Mutating a nanobody against a DksA/TraR zinc finger protein

The target was a zinc finger DksA/TraR C4-type domain-containing protein from the Patescibacteria group.

Target sequence: MTIDYQHFKEKLEKEKKLLEEELEKVGRRNPDNPSDWEATPPADRDSSSQADENIAADNIEAYENNEAILNTLETRYNDLKSGLDKIKHGVYGLCQVCQEEIEAERLEANPSARTCKQHME

Starting nanobody, numbered sequentially along the chain: QVQLQESGGGLVQPGGSLRLSCAASGFTISDYSMSWVRQAPGEGREWVSYINALDGALYYARSVKGRFTIARDNVKNTLYLLMDSLKSDDTAVYYCARSDPDDDVDDFEGHWGQGTQVTVSS

Predicted structure:
């Protein structure tokens, strides 16, 4: 059965938009490359002004935590963008190993699936 | 500035072989998914082959699978389409294409070269 590109485009775009909201909590778009994200200081990084070396150390650790979260979110974000890119190129929903259509129920559960059930790994 | 330049087309007999090249400038070819698309006279554009940026997964249209090979040379920043066992049905202008990551799917313009003519005739 032919894969319903419009349905999966809408799912991918919806998930991408939700993920952009999460990315804004830990990062920002790179001003020189808006397709890319960079970590920002956590929201509780304030200028409480008692700040000294202890506050600076806490902020560095919080930065590292946000960077780890950002990396995980960016991986998912790139998967969603890759799915939309495949729709643009007419190859969405094809197994990367055998090029047969990925099962509809598998795509419904994970619109970013790259392999059919037979080639799952 | 993003530019794509196709070359390598020409006149060839059935059963012959050609290698098409797509020289890219203004971007690193390994960072983007790329495709070959062709347009026969009086026909719409038909995708031919695709290579994924991240994992290098390769896809081919059923009409060319087993005869055509898509490849990249990251040192030369060039995409190739190696065509074997050419048939008259393969006569078309061949284009390479790159998506822009920021383009909306509905408004996809992509970056395309000007194409290279392949003619298969006895």
């Amino acid at each position: 059965m032919t894969i319903d590109y419009q349905h999966f485009k809408e799912k991918l775009e919806k998930e991408k938009k939700l993920l952009e909201e999460e990315l804004e909590k830990v990062g920002r778009r790179n001003p020189d490359n808006p397709s890319d994200w960079e970590a920002t200081p956590p929201a509780d990084r304030d200028s409480s002004s008692q700040a000294d070396e202890n506050i600076a150390a806490d902020n560095i650790e919080a930065y590292e935590n946000n960077e780890a979260i950002l990396n995980t979110l960016e991986t998912r974000y790139n998967d969603l963008k890759s799915g939309l890119d495949k729709i643009k190129h007419g190859v969405y929903g094809l197994c990367q190993v055998c090029q047969e259509e990925i099962e509809a129920e598998r795509l419904e559960a994970n619109p970013s699936a790259r392999t059919c059930k037979q080639h799952m790994e | 500035q993003v530019q794509l330049q196709e070359s390598g087309g020409g006149l060839v007999q059935p059963g012959g072989s050609l290698r098409l090249s797509c020289a890219a400038s203004g971007f690193t070819i390994s960072d983007y998914s790329m495709s070959w698309v062709r347009q026969a006279p009086g026909e719409g554009r038909e995708w031919v082959s695709y290579i994924n940026a991240l994992d290098g997964a390769l896809y081919y249209a059923r009409s060319v699978k087993g005869r055509f090979t898509i490849a990249r040379d990251n040192v030369k920043n060039t995409l190739y389409l190696l065509m074997d066992s050419l048939k008259s049905d393969d006569t078309a202008v061949y284009y390479c294409a790159r998506s822009d990551p920021d383009d909306d799917v509905d408004d996809f313009e992509g970056h395309w070269g000007q194409g290279t003519q392949v003619t298969v005739s006895s």

All structures and binding outcomes here were predicted from a modeled interface, and none was measured.

1. The first mutant, D103E/D106Q, changed CDR3 of the starting nanobody, the initial baseline. Asp103 had made a backbone hydrogen bond to target Lys88, and Asp106 a salt bridge with target Lys9. The predicted verdict was neutral, and the baseline stayed. Glu103 kept the backbone bond, Gln106 only grazed Lys9, and binder Asp55 lost its salt bridge with target Arg114. Neither bridge seemed essential.

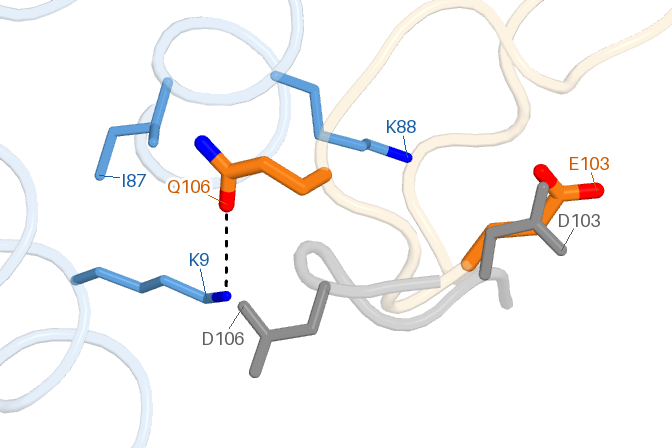
D103E/D106Q beside target Lys9, Ile87 and Lys88, with old side chains gray, new ones orange and target residues blue. The close-ups each come from a single predicted structure, whose polar contacts are dashed; the text goes by what most predictions agree on, which may be fewer bonds.

2. D55G/V105P replaced Asp55 in CDR2, the partner of target Arg114, and Val105 in CDR3, which lay against target Lys9, Leu84 and Lys88. Put simply, the mutant was predicted to stick less tightly. It could not be placed reliably on the target. Glycine loosens a backbone and proline constrains it, so either might have disturbed its loop.

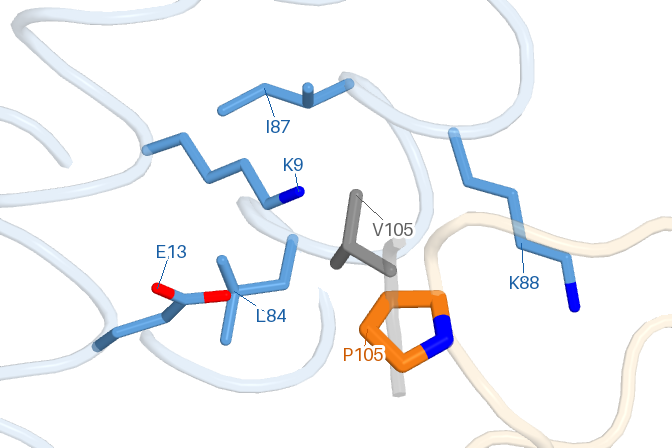
V105P with target Lys9, Leu84 and Lys88.

3. S33N/V105F altered Val105 again, along with Ser33 in CDR1, which had brushed target Asp85 and His89. Incorporating the pair reduced predicted affinity. No dependable binding geometry emerged. Phenylalanine may have been too bulky for the valine's site, but its effect could not be separated from that of Asn33.

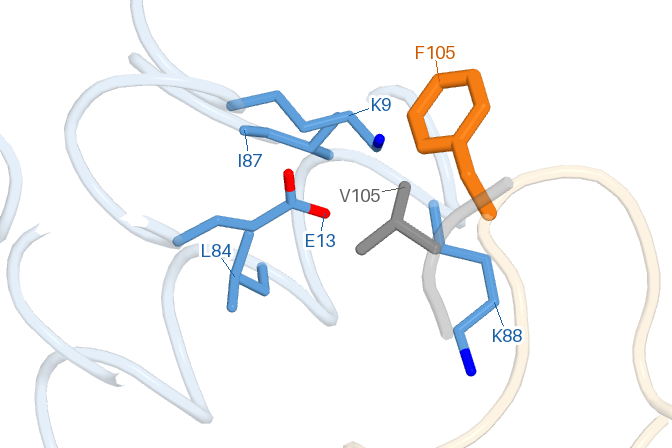
V105F with target Lys9, Leu84 and Lys88.

4. D55N exchanged the CDR2 aspartate that paired with target Arg114 for a neutral amide of similar size. The computed guess was that D55N strengthened binding, and it became the baseline. Asn55 hydrogen-bonded to target Gln96 instead. Binder Leu54 settled against target Asn78, while binder Tyr59 lost its hydrogen bond to the backbone of target Leu94. An amide can both donate and accept hydrogen bonds, which probably suited the neighboring glutamine.

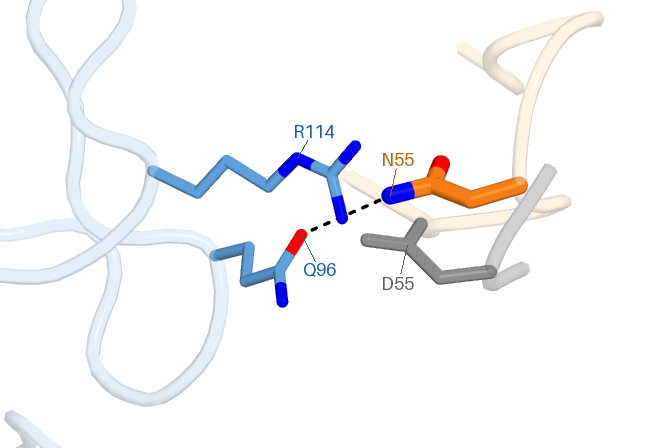
D55N with target Gln96 and Arg114.

5. S33E/D104E changed Ser33, now hydrogen-bonded to target Asp85, and Asp104 in CDR3, which scarcely reached target Lys88. This mutant was predicted to bind far worse. Its position on the target was uncertain. A glutamate at 33 would plausibly repel Asp85, although the mutation at 104 could also have contributed.

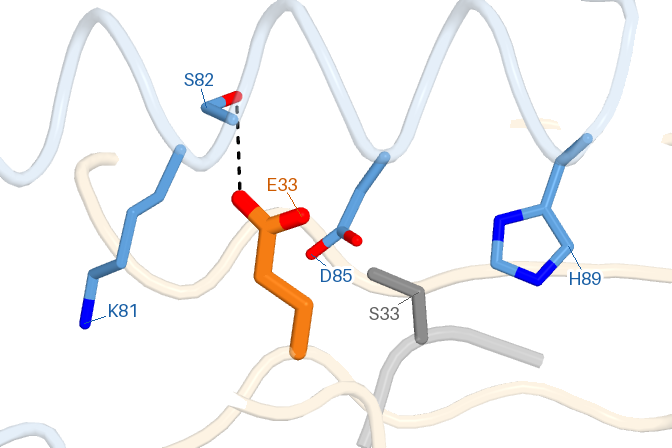
S33E with target Lys81, Ser82, Asp85 and His89.

6. D102Q replaced a CDR3 aspartate that made only glancing contact with target Ser35, Lys81 and Lys88. The mutant's predicted affinity decreased sharply. No trustworthy complex was obtained, and such faint contacts did not explain so large a loss. Asp102 may have helped shape the loop or complemented the nearby lysines' charge.

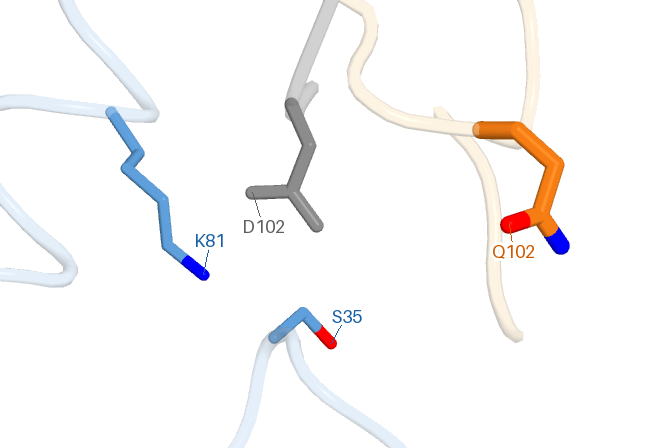
D102Q laid onto the baseline's pose, with target Ser35 and Lys81.

7. L54W enlarged the CDR2 leucine that rested on target Asn78 and Ser82. The predicted verdict was a gain, and Trp54 joined Asn55 in the baseline. The tryptophan kept both contacts and extended to target Lys81 and Asp85. These residues lay on successive turns of one helix, so the broad indole ring probably covered a surface that leucine could only partly reach.

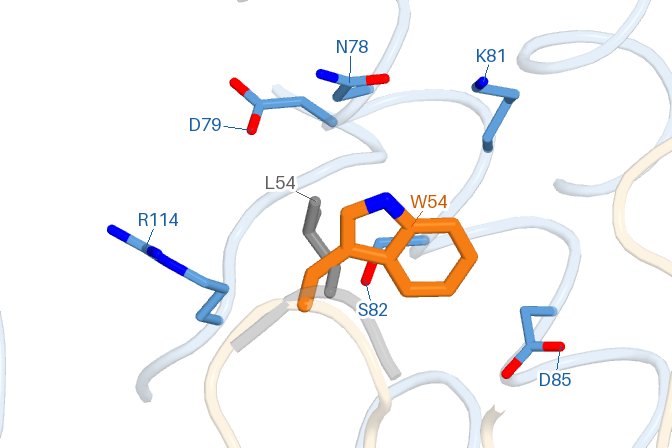
L54W with target Asn78, Lys81, Ser82 and Asp85.

8. S99Q lengthened a CDR3 serine that hydrogen-bonded to target Asp85 and His89 and sat against the histidine. Put simply, S99Q was expected to make the nanobody stick less tightly. Gln99 contacted target Lys88 and His89 but made neither hydrogen bond. Binder Asp103 also lost its backbone bond to Lys88, and binder Val105 its contact with target Lys9. The site apparently suited a short hydroxyl, with a longer side chain displacing the loop.

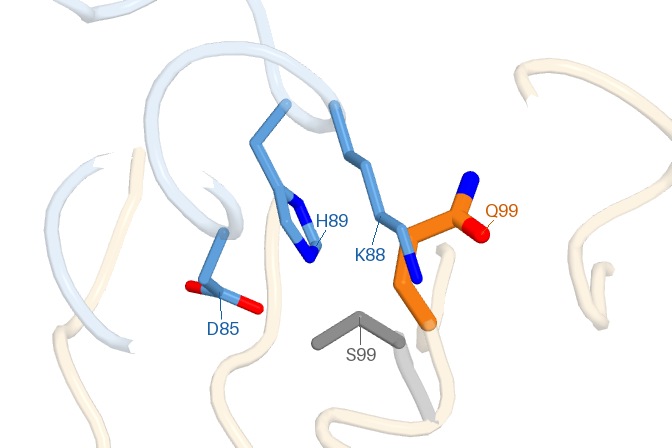
S99Q with target Asp85, Lys88 and His89.

9. A57L changed a CDR2 alanine that lightly touched target Gln96. Incorporating it greatly reduced predicted affinity. Leu57 pressed against Gln96, but binder Asn55 lost its hydrogen bond to that residue. The added hydrophobic bulk likely crowded out a more useful polar interaction.

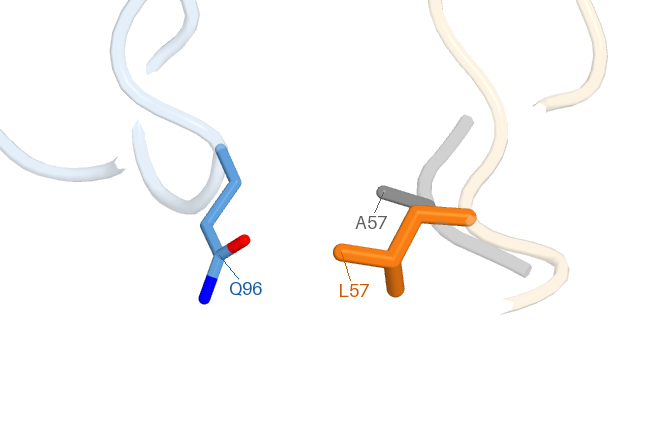
A57L with target Gln96.

10. W54I put a branched aliphatic side chain in place of the tryptophan spanning target Asn78, Lys81, Ser82 and Asp85. The computed guess was that W54I weakened binding severely. Ile54 reached only Asn78, and binder Asp106 lost its salt bridge with target Lys9. As with leucine, hydrophobicity without the ring's breadth seemed insufficient.

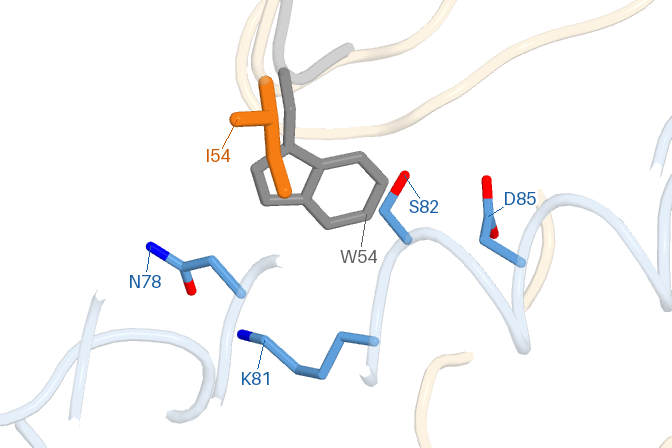
W54I with target Asn78, Lys81, Ser82 and Asp85.

11. W54L/F108E returned the helix-spanning Trp54 to leucine and replaced Phe108 in CDR3, which leaned on target Lys88. This mutant was predicted to bind far worse. Leu54 retained only target Asn78, and Glu108 found no stable partner. Binder Val105 left target Lys9, Leu84 and Lys88, although binder Tyr50, Tyr59 and Pro101 gained contacts with target Asp85, Val91 and Lys81, respectively. Given mutant 7, losing tryptophan probably mattered, while the share due to F108E was unresolved.

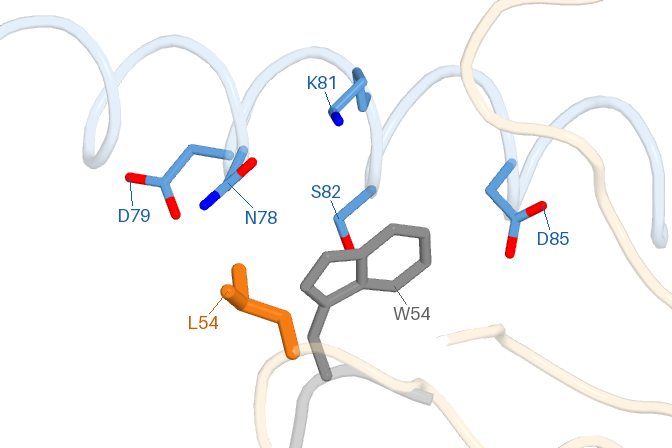
W54L with target Asn78, Lys81, Ser82 and Asp85.

12. D103E/G110L changed two CDR3 residues: Asp103, with its backbone bond to target Lys88, and Gly110, which had no persistent target contact. The mutant's predicted affinity increased, and both mutations entered the baseline. Glu103 preserved the bond, and Leu110 lay against target His89. Binder Lys65 gained a hydrogen bond to target Gln99, while binder Val105 and Asp106 gained packing against target Glu13 and Lys9, respectively. Covering the histidine was a plausible benefit, but this pair alone could not assign credit.

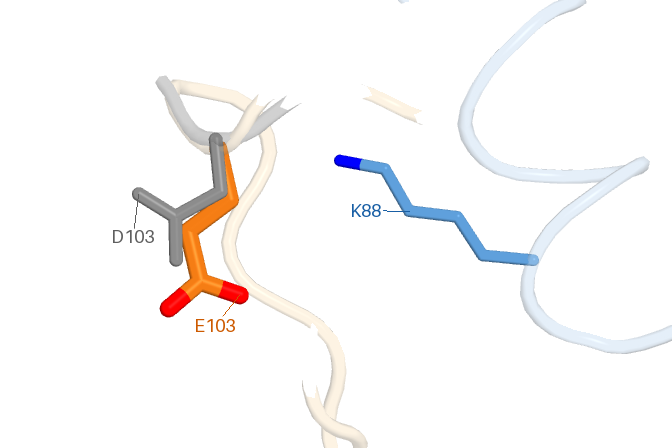
D103E with target Lys88.

13. E103D restored aspartate where Glu103 made the backbone bond to target Lys88. The predicted verdict was neutral, so Glu103 stayed. The bond persisted and binder Leu110 also reached Lys88, while binder Val105 lost packing against target Ile87 and binder Asp106 against target Lys9. Because this mutant differed from the previous baseline only by G110L, it pointed to Leu110 as the source of that gain.

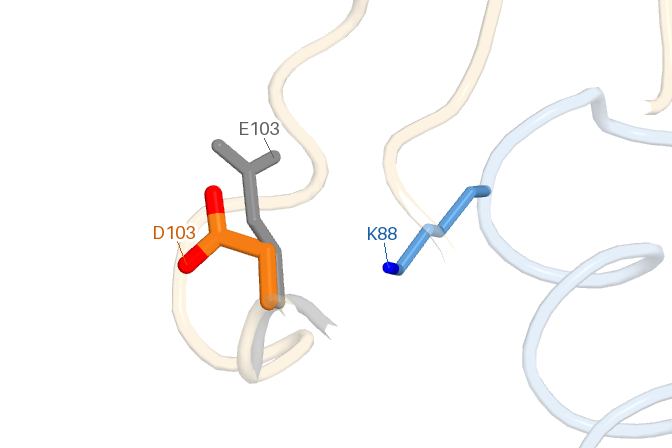
E103D with target Lys88.

14. F108I replaced the aromatic ring lying on target Lys88 with a smaller aliphatic group. The computed guess was that F108I left binding about unchanged, and Phe108 was retained. Ile108 and binder Leu110 both contacted Lys88. Binder Val105 lost target Glu13 and Ile87, and binder Asp104 no longer sat near the like-charged Glu13. An aromatic ring seemed unnecessary here.

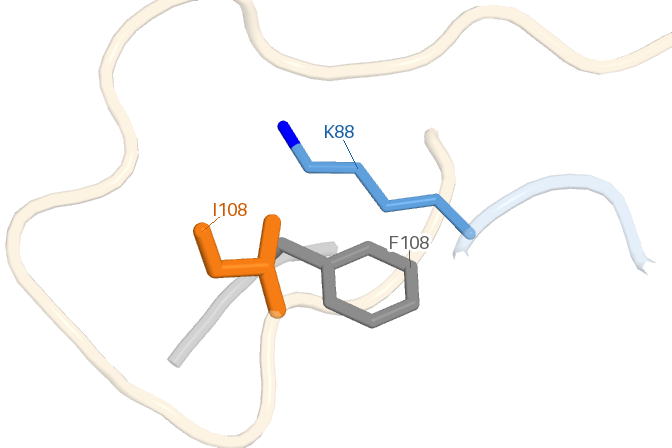
F108I with target Lys88.

15. E103A trimmed the glutamate that made the backbone bond to target Lys88. This mutant was predicted to bind about as well, and the baseline stood. Ala103 only skimmed Lys88, which binder Leu110 now contacted. The packing lost in mutant 13 was lost again, and binder Asp104 was no longer near target Glu13. With aspartate, glutamate and alanine all comparable, position 103 appeared to contribute little.

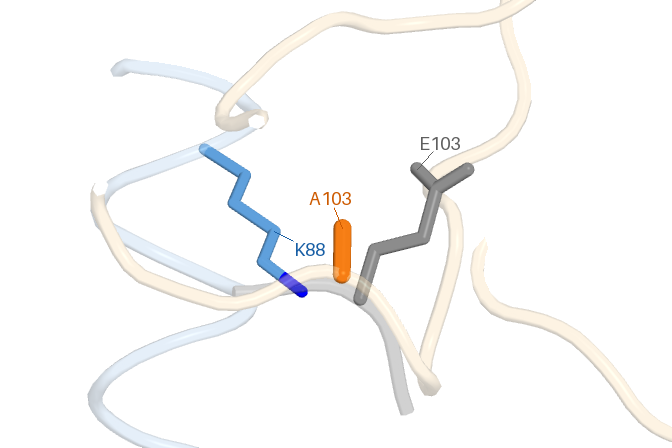
E103A with target Lys88.

16. S33E/Y50N changed two hydrogen-bond partners of target Asp85, Ser33 in CDR1 and Tyr50 in CDR2. The tyrosine also nestled against target Lys86, His89 and Val91. The mutant's predicted affinity decreased steeply, and no reliable arrangement of the complex emerged. Charge repulsion at Asp85, loss of the ring, or both could have been responsible.

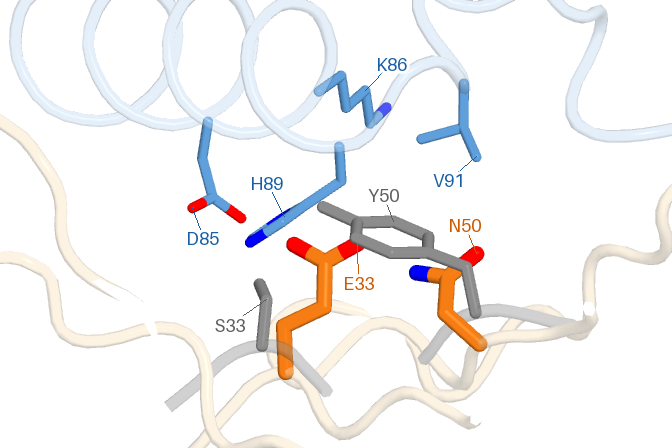
S33E/Y50N with target Asp85, Lys86, His89 and Val91.

17. F108E, this time alone, put an acid in place of the phenylalanine resting on target Lys88. The predicted verdict was neutral, and the baseline was kept. Glu108 made no lasting target contact, binder Leu110 reached Lys88, and the other shifts matched mutant 14. This suggested that W54L drove the loss in mutant 11, although Leu110, absent then, might have compensated here.

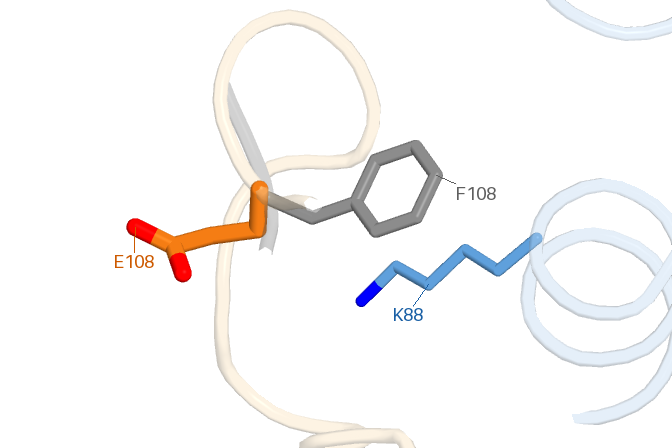
F108E with target Lys88.

The best design carried L54W/D55N/D103E/G110L and was predicted to bind far better than the starting nanobody, with a confidently modeled interface.

Final sequence: QVQLQESGGGLVQPGGSLRLSCAASGFTISDYSMSWVRQAPGEGREWVSYINAWNGALYYARSVKGRFTIARDNVKNTLYLLMDSLKSDDTAVYYCARSDPDEDVDDFELHWGQGTQVTVSS

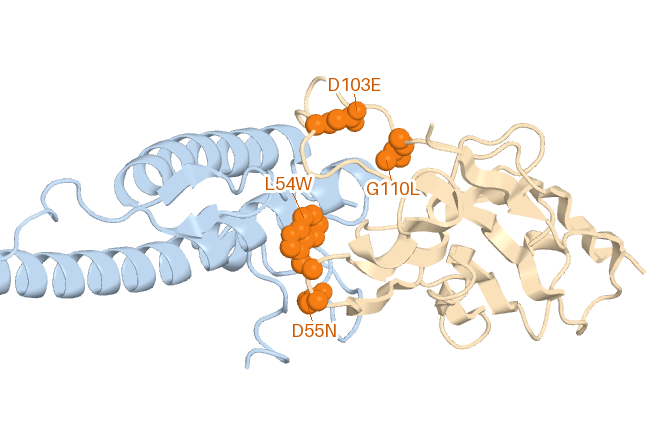
The whole final complex, with the target pale blue, the binder pale orange and side chains that differ from the start as orange spheres.

The predictions favored a binder that covered the target's helical surface from Asn78 to His89. They preferred a broad aromatic at binder position 54, a neutral amide at 55 for target Gln96, and a leucine at 110 against target His89. Small residues suited binder positions 57 and 99, with the Ser99 hydroxyl bonding to target Asp85 and His89, and aspartate was preferred to glutamine at 102. Binder Ser33 and Tyr50 also bonded to target Asp85, and binder Val105 fitted among target Lys9, Leu84 and Lys88. These three looked worth keeping, though they were only mutated in pairs.

The predictions disfavored smaller aliphatic residues at binder position 54, added bulk at 57 or 99 and, less certainly, an acid at 33 facing target Asp85. Binder positions 103 and 108 tolerated varied side chains, at least with Leu110 present.